Substitutions in a minibinder against an auto-transporter adhesin head domain

The target is a putative auto-transporter adhesin head GIN domain-containing protein from Alphaproteobacteria.

Target sequence: MKSQITAVSLAALIAISGQALAGDERRFDLPDFDRIDLSSGVVLIADVGEAQSVLVKTDHGDFSDFKIEVDNGELNVTRKWNRLSWHQNKSDYKVLVTVPNLKGLEASSGSHAKVSNLDAESFFIDLSSGAHASLEGNCDNCSLDLSSGANLHAKNLECDAAEIDVSSGGFGELKVLSSVNADASSGGKVVVYGSPAIRSVDKSSGGRIKFVSAAQASRD

Starting binder: NRKEERKLRRIERNYEPVRDFLKEMMGDEFGKDLTFEQFLAFIKHFAEEAGFASSDNPTLDEIDDAISALQLKELEPGFPDFFKDFFEKQ

The two are predicted to dock like this:
């Protein structure tokens, strides 16, 4: 009972060696979803074509400010305005999703998403407020709405037809095979690969729409 | 349209968390009286003060940007004091 050396050494070892904060992870059993909405700096990695699975990893903490739910087939992932986290550094959250199919992705408030193996008849992407997304795969019809400094990197997403609205400094790139209807305004920019034969473009207020030929794509 | 629906959902989703946050920061009596209309007025005022709005009647896009800015501010260590100070000046 009186070994101060043992107690001090154990406490000192725990204090010194305990500097490495252990991350944690949780699986979530959720209702079926085919749309995802992210906000508050969360990071999503989604792979399409597998049975639904949701695993969330954090760099530390107990998920006290984490919020995840499914409402009407939409997975909503964000952070709570949580009183328990007021006196501590906020945790980072990475959400690992597999899902049989995906119809839409919405992201805002600095969140990040990577979606692989997309294979959709119709797919929508709505990015705003500094959100970033990378999409790969195929869709027949895609709808892009990019604004407020959001970035979409989807050179490896092949869409047969696309409807694109980019504004307020938003940026997007994707491959479109047949037809595109694009509106770029307020400094928004979109780069279209695939040389679609049918084009309807509208540009205003410094908006830019760039079409890249197969020859140019090879040099880049 | 879908873009507008998303922004309206984000506004509605932030009402109860802001009210609950105010209770935690300012005491139970302060936050329990915050109505949705007062919350909406706060967001509109914040959008104007933070430079997201060009007028005293911000667009839905400007309000959504303001909510995003608040969510990002919430991630910063000083957010409780910032939020409390802002509300006390109402």
């Amino acid at each position: 009972m009186k070994s101060q050396i043992t107690a001090v050494s154990l406490a000192a070892l725990i204090a010194i060696s305990g500097q490495a904060l252990a991350g944690d992870e949780r699986r979530f059993d959720l209702p079926d979803f085919d749309r995802i909405d992210l906000s508050s700096g969360v990071v999503l990695i989604a792979d399409v074509g597998e049975a639904q699975s949701v695993l969330v990893k954090t760099d530390h903490g107990d998920f006290s400010d984490f919020k995840i739910e499914v409402d009407n087939g939409e997975l909503n992932v964000t952070r709570k305005w949580n009183r328990l986290s007021w006196h501590q550094n906020k945790s980072d959250y990475k959400v690992l999703v597999t899902v049989p199919n995906l119809k839409g992705l919405e992201a805002s408030s600095g969140s990040h998403a990577k979606v692989s193996n997309l294979d959709a008849e119709s797919f929508f992407i709505d990015l705003s407020s500094g959100a970033h997304a990378s999409l790969e795969g195929n869709c027949d019809n895609c709808s892009l709405d990019l604004s407020s400094g959001a970035n979409l990197h989807a050179k490896n997403l092949e869409c047969d037809a696309a409807e694109i609205d980019v504004s307020s400094g938003g940026f997007g790139e994707l491959k479109v095979l047949s037809s595109v209807n694009a509106d770029a305004s307020s400094g928004g920019k979109v780069v279209v690969y695939g040389s679609p034969a049918i084009r309807s473009v509208d540009k205003s207020s410094g908006g830019r729409i760039k079409f890249v030929s197969a020859a140019q794509a090879s040099r880049d | 349209n879908r873009k507008e629906e998303r922004k309206l959902r984000r506004i509605e989703r932030n009402y109860e968390p802001v009210r609950d946050f105010l209770k935690e920061m300012m005491g139970d009596e302060f936050g329990k009286d915050l109505t949705f209309e007062q919350f909406l007025a706060f967001i509109k005022h914040f959008a104007e003060e933070a430079g997201f709005a060009s007028s005293d009647n911000p667009t839905l896009d400007e309000i959504d940007d303001a909510i995003s800015a608040l969510q990002l501010k919430e991630l910063e260590p000083g957010f409780p004091d910032f939020f409390k100070d802002f509300f006390e000046k109402q």

All structures and binding effects here are computed predictions, not laboratory measurements.

1. N14->Q + M25->E + D64->E. In binder helix 1, N14 grazes target W81 and M25 rests on target W86; D64 in helix 4 grazes target S128. The predicted outcome is a gain of affinity, and this candidate becomes the baseline. The pose shifts, Q14 hydrogen-bonds to target W81, and E25 forms a salt bridge with target R83, while E64 stays peripheral. Longer reach at 14 and complementary charge at 25 may both help.

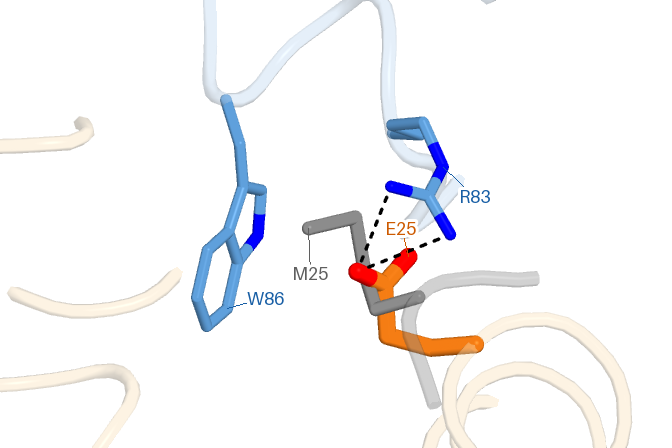
M25->E near target R83 and W86, with the old side chain gray, the new one orange and target residues blue. Each close-up shows one of several predicted models, with close polar atoms joined by dashes; some don't hold up in repeat predictions, and the text doesn't count them.

2. K7->P + R10->Q + E25->D. In helix 1, K7 hydrogen-bonds to target S147, R10 pairs with target E106 and D126, and E25 with target R83. Following these substitutions, the binder is expected to bind far less tightly, so the baseline stays. No reliable pose emerges. Glutamine lacks the charge, aspartate has less reach, and proline may disrupt the helix.

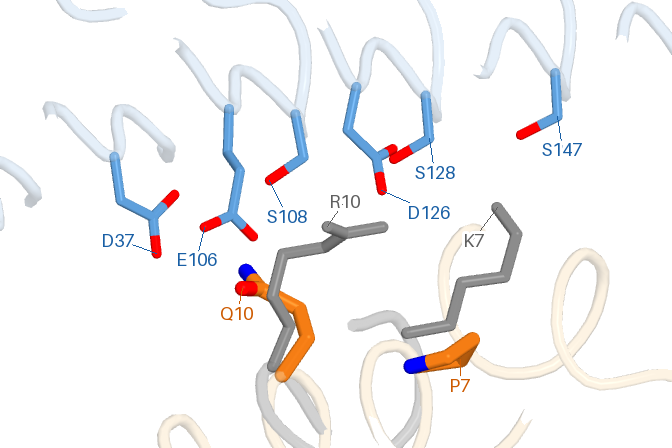
R10->Q and K7->P, overlaid on the earlier pose, near target E106, D126 and S147.

3. K3->R + S68->G + K73->F. Binder K3 contacts target D145, D165 and S167. In helix 4, S68 lies against target S109, and K73 contacts target S85 and K90. Predicted binding worsens sharply, and the candidate is dropped. The complex cannot be modelled with confidence. Glycine may loosen the helix and phenylalanine cannot keep lysine's hydrogen bond, but the causes are inseparable.

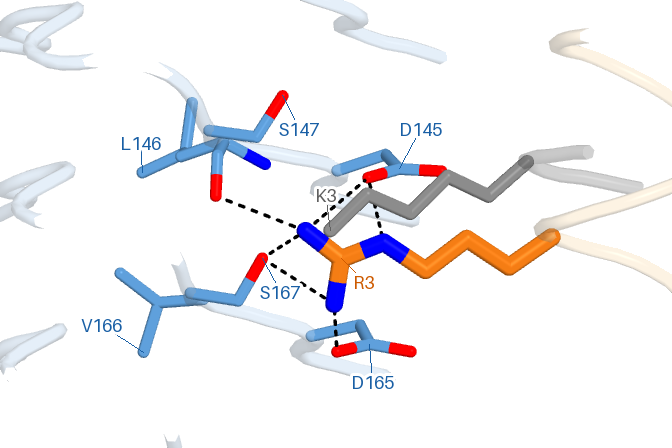
K3->R near target D145, D165 and S167.

4. R6->L + Q71->E + L72->A. Binder R6 lies on target F124 and forms salt bridges with target D126 and D145. Q71 contacts target S40, W81 and S109, and L72 contacts target S40, K90 and S109. The predicted outcome is a large loss of affinity; the baseline stands. The pose is uncertain. Removing a positive charge from an acidic patch is a plausible contributor.

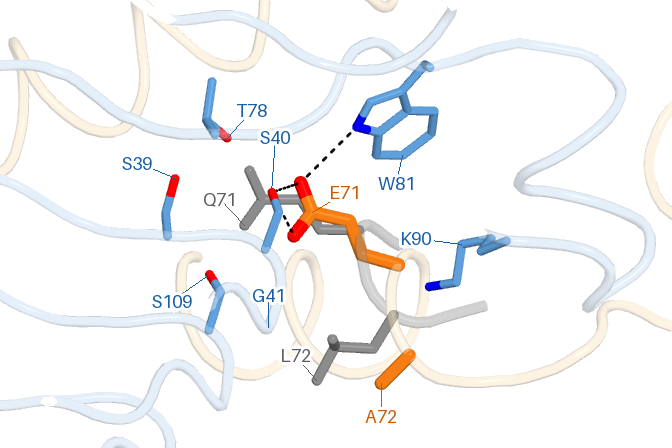
Q71->E and L72->A near target S40, W81, K90 and S109.

5. K3->P + L75->P. Binder K3 lies on target D145 and bonds to target D165 and S167; loop residue L75 has no lasting target contact. The binder is now expected to bind more tightly, and both prolines join the baseline. P3 keeps only the contact with target D145, so lysine's polar bonds appear dispensable. P75 meets target W86. Proline often suits helix starts and loops, and may stiffen these segments usefully.

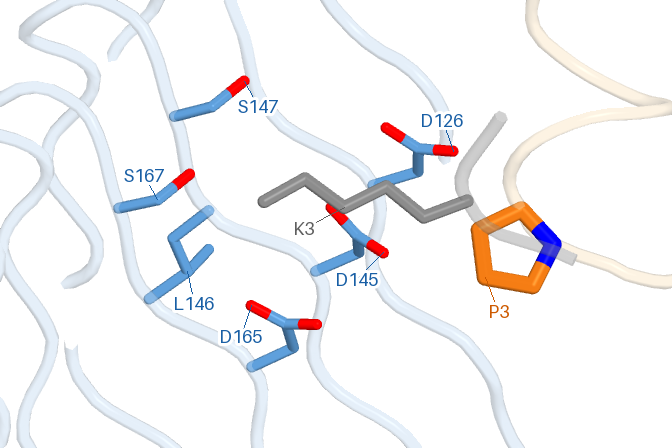
K3->P near target D145, D165 and S167.

6. R6->Y + D20->E + F87->M. Binder R6 lies against target E106 and F124 and pairs with target D126, while D20 and F87 make no stable target contact. Modelled binding worsens greatly, and none is kept. Y6 retains target F124 but loses the acidic partners, and binder Q71 loses its hydrogen bond to target S109. As in candidate 4, position 6 seems to need charge, though M87 could also disturb the fold.

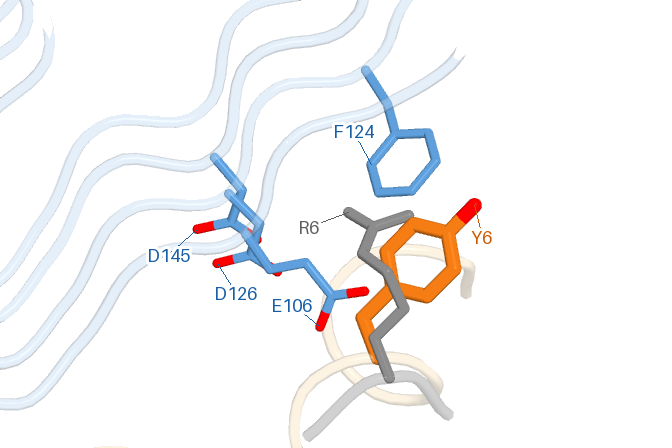
R6->Y near target E106, F124, D126 and D145.

7. R9->F + L72->V. Binder R9 forms a salt bridge with target E74. L72 touches target S40, and its backbone hydrogen-bonds to target K90. The prediction is a large loss of affinity, leaving the baseline unchanged. No dependable pose is found. Phenylalanine cannot pair with an acid, and beta-branched valine may sit poorly in helix 4.

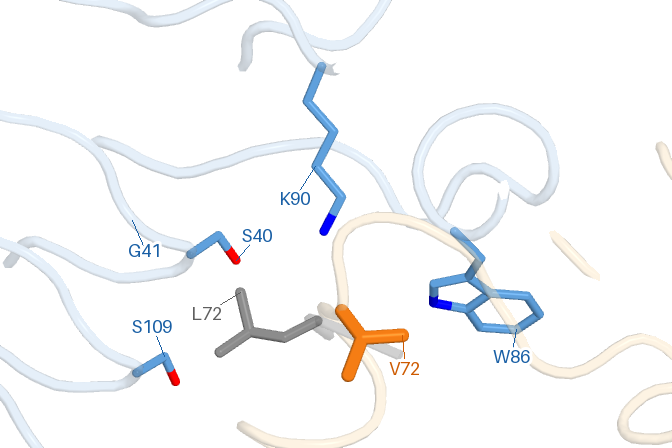
L72->V, overlaid on the earlier pose, near target S40, K90 and S109.

8. R9->M + F21->L + E74->V. Binder R9 pairs with target E74, and F21 nestles against target W81, N82, R83 and W86. The binder's own E74 contacts target W86 and H87. This binder is expected to bind much less tightly and is set aside. Its placement is unresolved. Position 9 again loses its charge, and leucine probably covers the target loop less well than an aromatic ring.

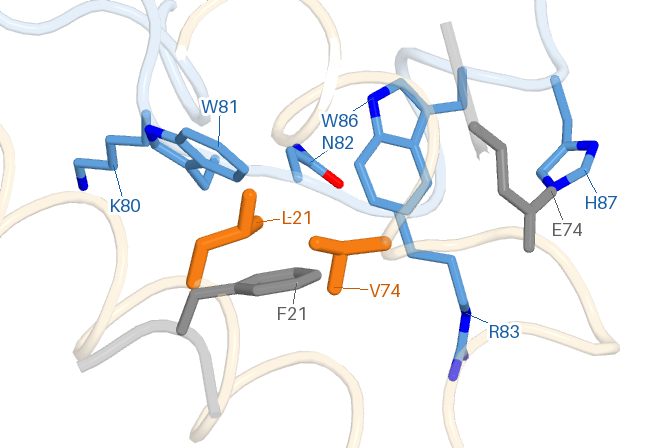
F21->L and E74->V, overlaid on the earlier pose, near target W81, R83, W86 and H87.

9. R9->H + R13->H + F21->G. Binder R9 pairs with target E74, R13 with target D37 and E74, and F21 covers the target's W81 loop. Predicted binding falls steeply; the baseline remains. Again there is no trustworthy pose. Histidine is shorter than arginine and mostly neutral, while glycine removes the ring entirely, so both regions probably suffer.

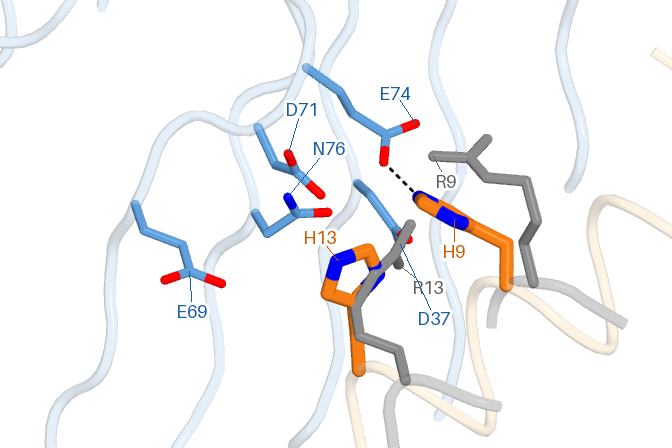
R9->H and R13->H near target D37, E74 and N76.

10. P17->L + L72->G + E74->L + P80->F. Binder P17 skims target K67 and W81, L72 contacts target S40 and K90, and E74 contacts target W86 and H87. P80 in helix 5 has no lasting contact. The predicted outcome is a gain of affinity, and all four enter the baseline. L17 settles against target K67 and W81, L74 against target W81, and F80 against target R83. Added hydrophobic cover and the removal of helical prolines probably help. G72 only brushes target W86, so leucine is not essential there.

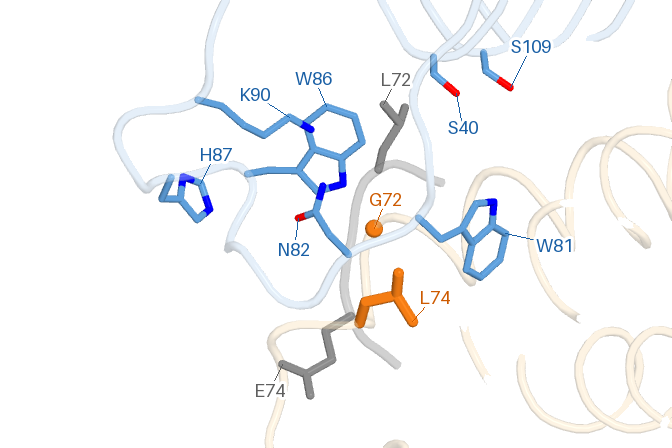
E74->L and L72->G near target S40, W81, W86 and H87.

11. V18->A + D20->E + Q38->L. Binder V18 touches target W81; D20 and helix 3 residue Q38 have no stable target contact. The binder is expected to bind more tightly, making this the new baseline. A18 still touches target W81, and binder F39 now reaches it as I67 withdraws. E20 and L38 stay off the target. Closer packing or steadier helices may be responsible, but the contacts do not settle it.

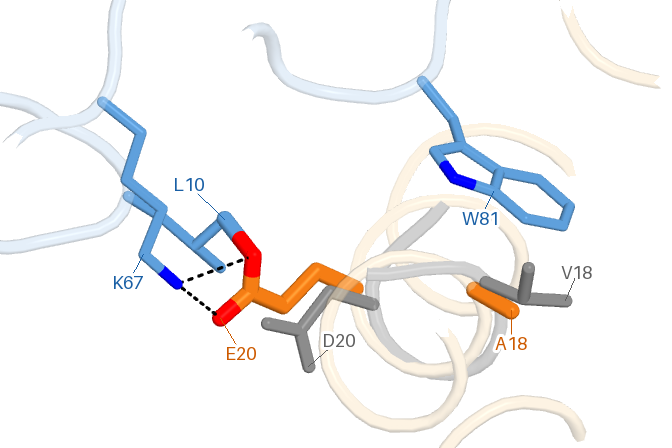
V18->A and D20->E with target K67 and W81.

12. K7->E + L17->R + L74->F. Binder K7 now has no persistent contact, L17 rests on target K67 and W81, and L74 on target W81 and N82. Modelled binding deteriorates badly, and the candidate is discarded. No convincing pose forms. Arginine at 17 would put a positive charge beside target K67, a likely source of repulsion.

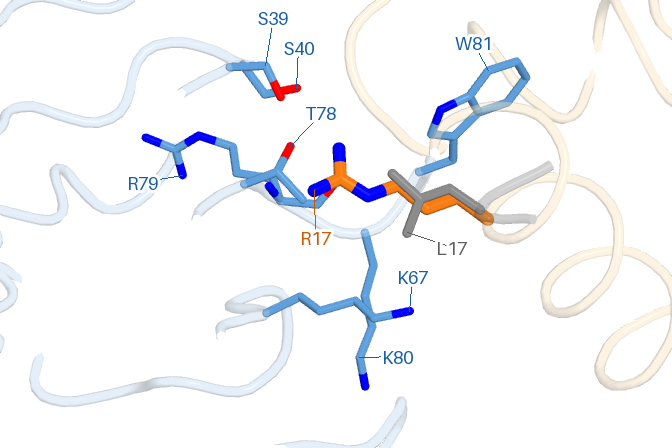
L17->R, overlaid on the earlier pose, near target K67 and W81.

13. K7->A + L74->F + F80->H. Binder K7 lacks a stable partner, L74 touches target W81 and N82, and F80 lies on target R83. The predicted outcome is a loss of affinity, so the baseline is retained. F74 and H80 keep the same partners, but binder Q71 stops packing on target W81, and R6 on target D126. The ring at 74 may crowd its neighbors, though the contacts give no clear explanation.

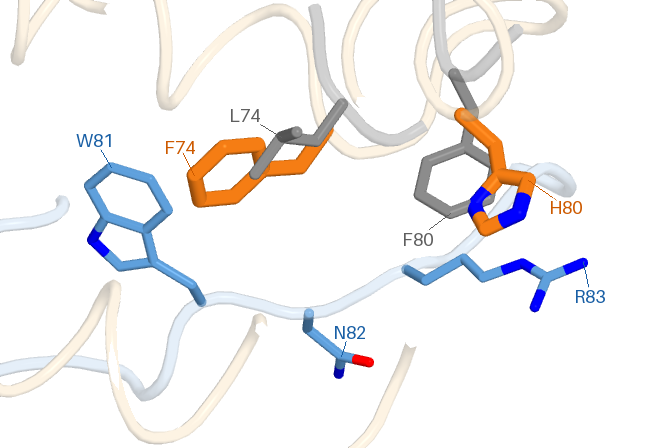
L74->F and F80->H near target W81, N82 and R83.

14. R13->V + D61->A + L74->K. Binder R13 bonds to target D37, E74 and N76. D61 in helix 4 skims target S147, S148 and S167, and L74 touches target W81 and N82. The binder is expected to bind far less tightly and is not kept. V13 and A61 make no lasting contact, and K74 moves to target Q88. Lost salt bridges and reduced cover of target W81 are likely costs.

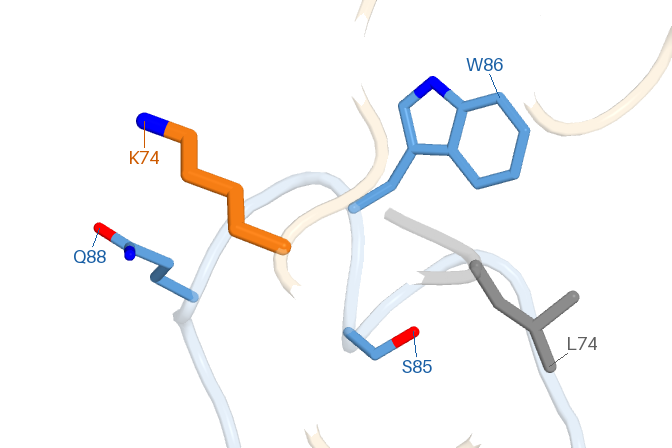
L74->K, with the old binder overlaid on the new pose, near target S85, W86 and Q88.

15. P3->L + A18->F + E20->S + D61->Q. Binder P3 touches target D145 and A18 touches target W81; E20 is off the interface, and D61 skims target serines. Predicted binding worsens, and the baseline stands. L3 and F18 keep their partners, S20 finds none, and Q61 hydrogen-bonds to target S128. However, binder F39 loses target W81 and N1 loses target F124. The bulky F18 may displace F39.

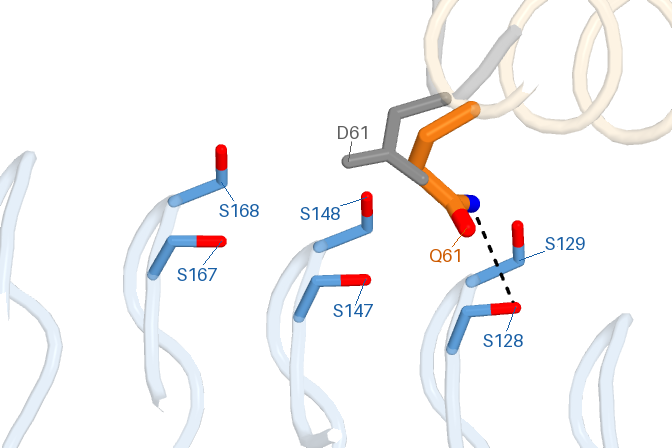
D61->Q near target S128, S147, S148 and S167.

The best design is candidate 11, which also carries the substitutions of candidates 1, 5 and 10. Its interface is modelled with confidence, and its predicted binding is far better than the starting binder's.

Final binder: NRPEERKLRRIERQYELAREFLKEEMGDEFGKDLTFELFLAFIKHFAEEAGFASSDNPTLDEIEDAISALQGKLPEPGFFDFFKDFFEKQ

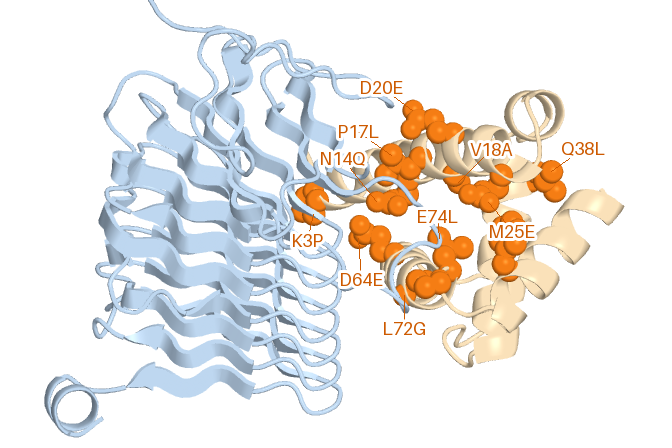
The final complex, with the target pale blue, the binder pale orange and side chains that differ from the start as orange spheres.

Because substitutions always come in groups, preferences at single positions are inferences. The predictions favor arginines at binder positions 6, 10 and 13, facing the target's acidic strand residues D37, E74, E106 and D126. Every candidate replacing one of these, or R9, fares far worse.

They also favor enclosing target W81 with binder L17, a small A18, aromatic F21 and F39, and leucines at 70 and 74, with Q14 and Q71 supplying hydrogen bonds. Target R83 suits an acid at binder position 25 and packing from P75 and F80. Binder D65 and S68 provide polar partners for target S109, S129 and S148.

The predictions argue against neutralizing the arginines, shrinking F21, placing positive charge at 17 or 74, and crowding target W81 with extra rings at 18 or 74.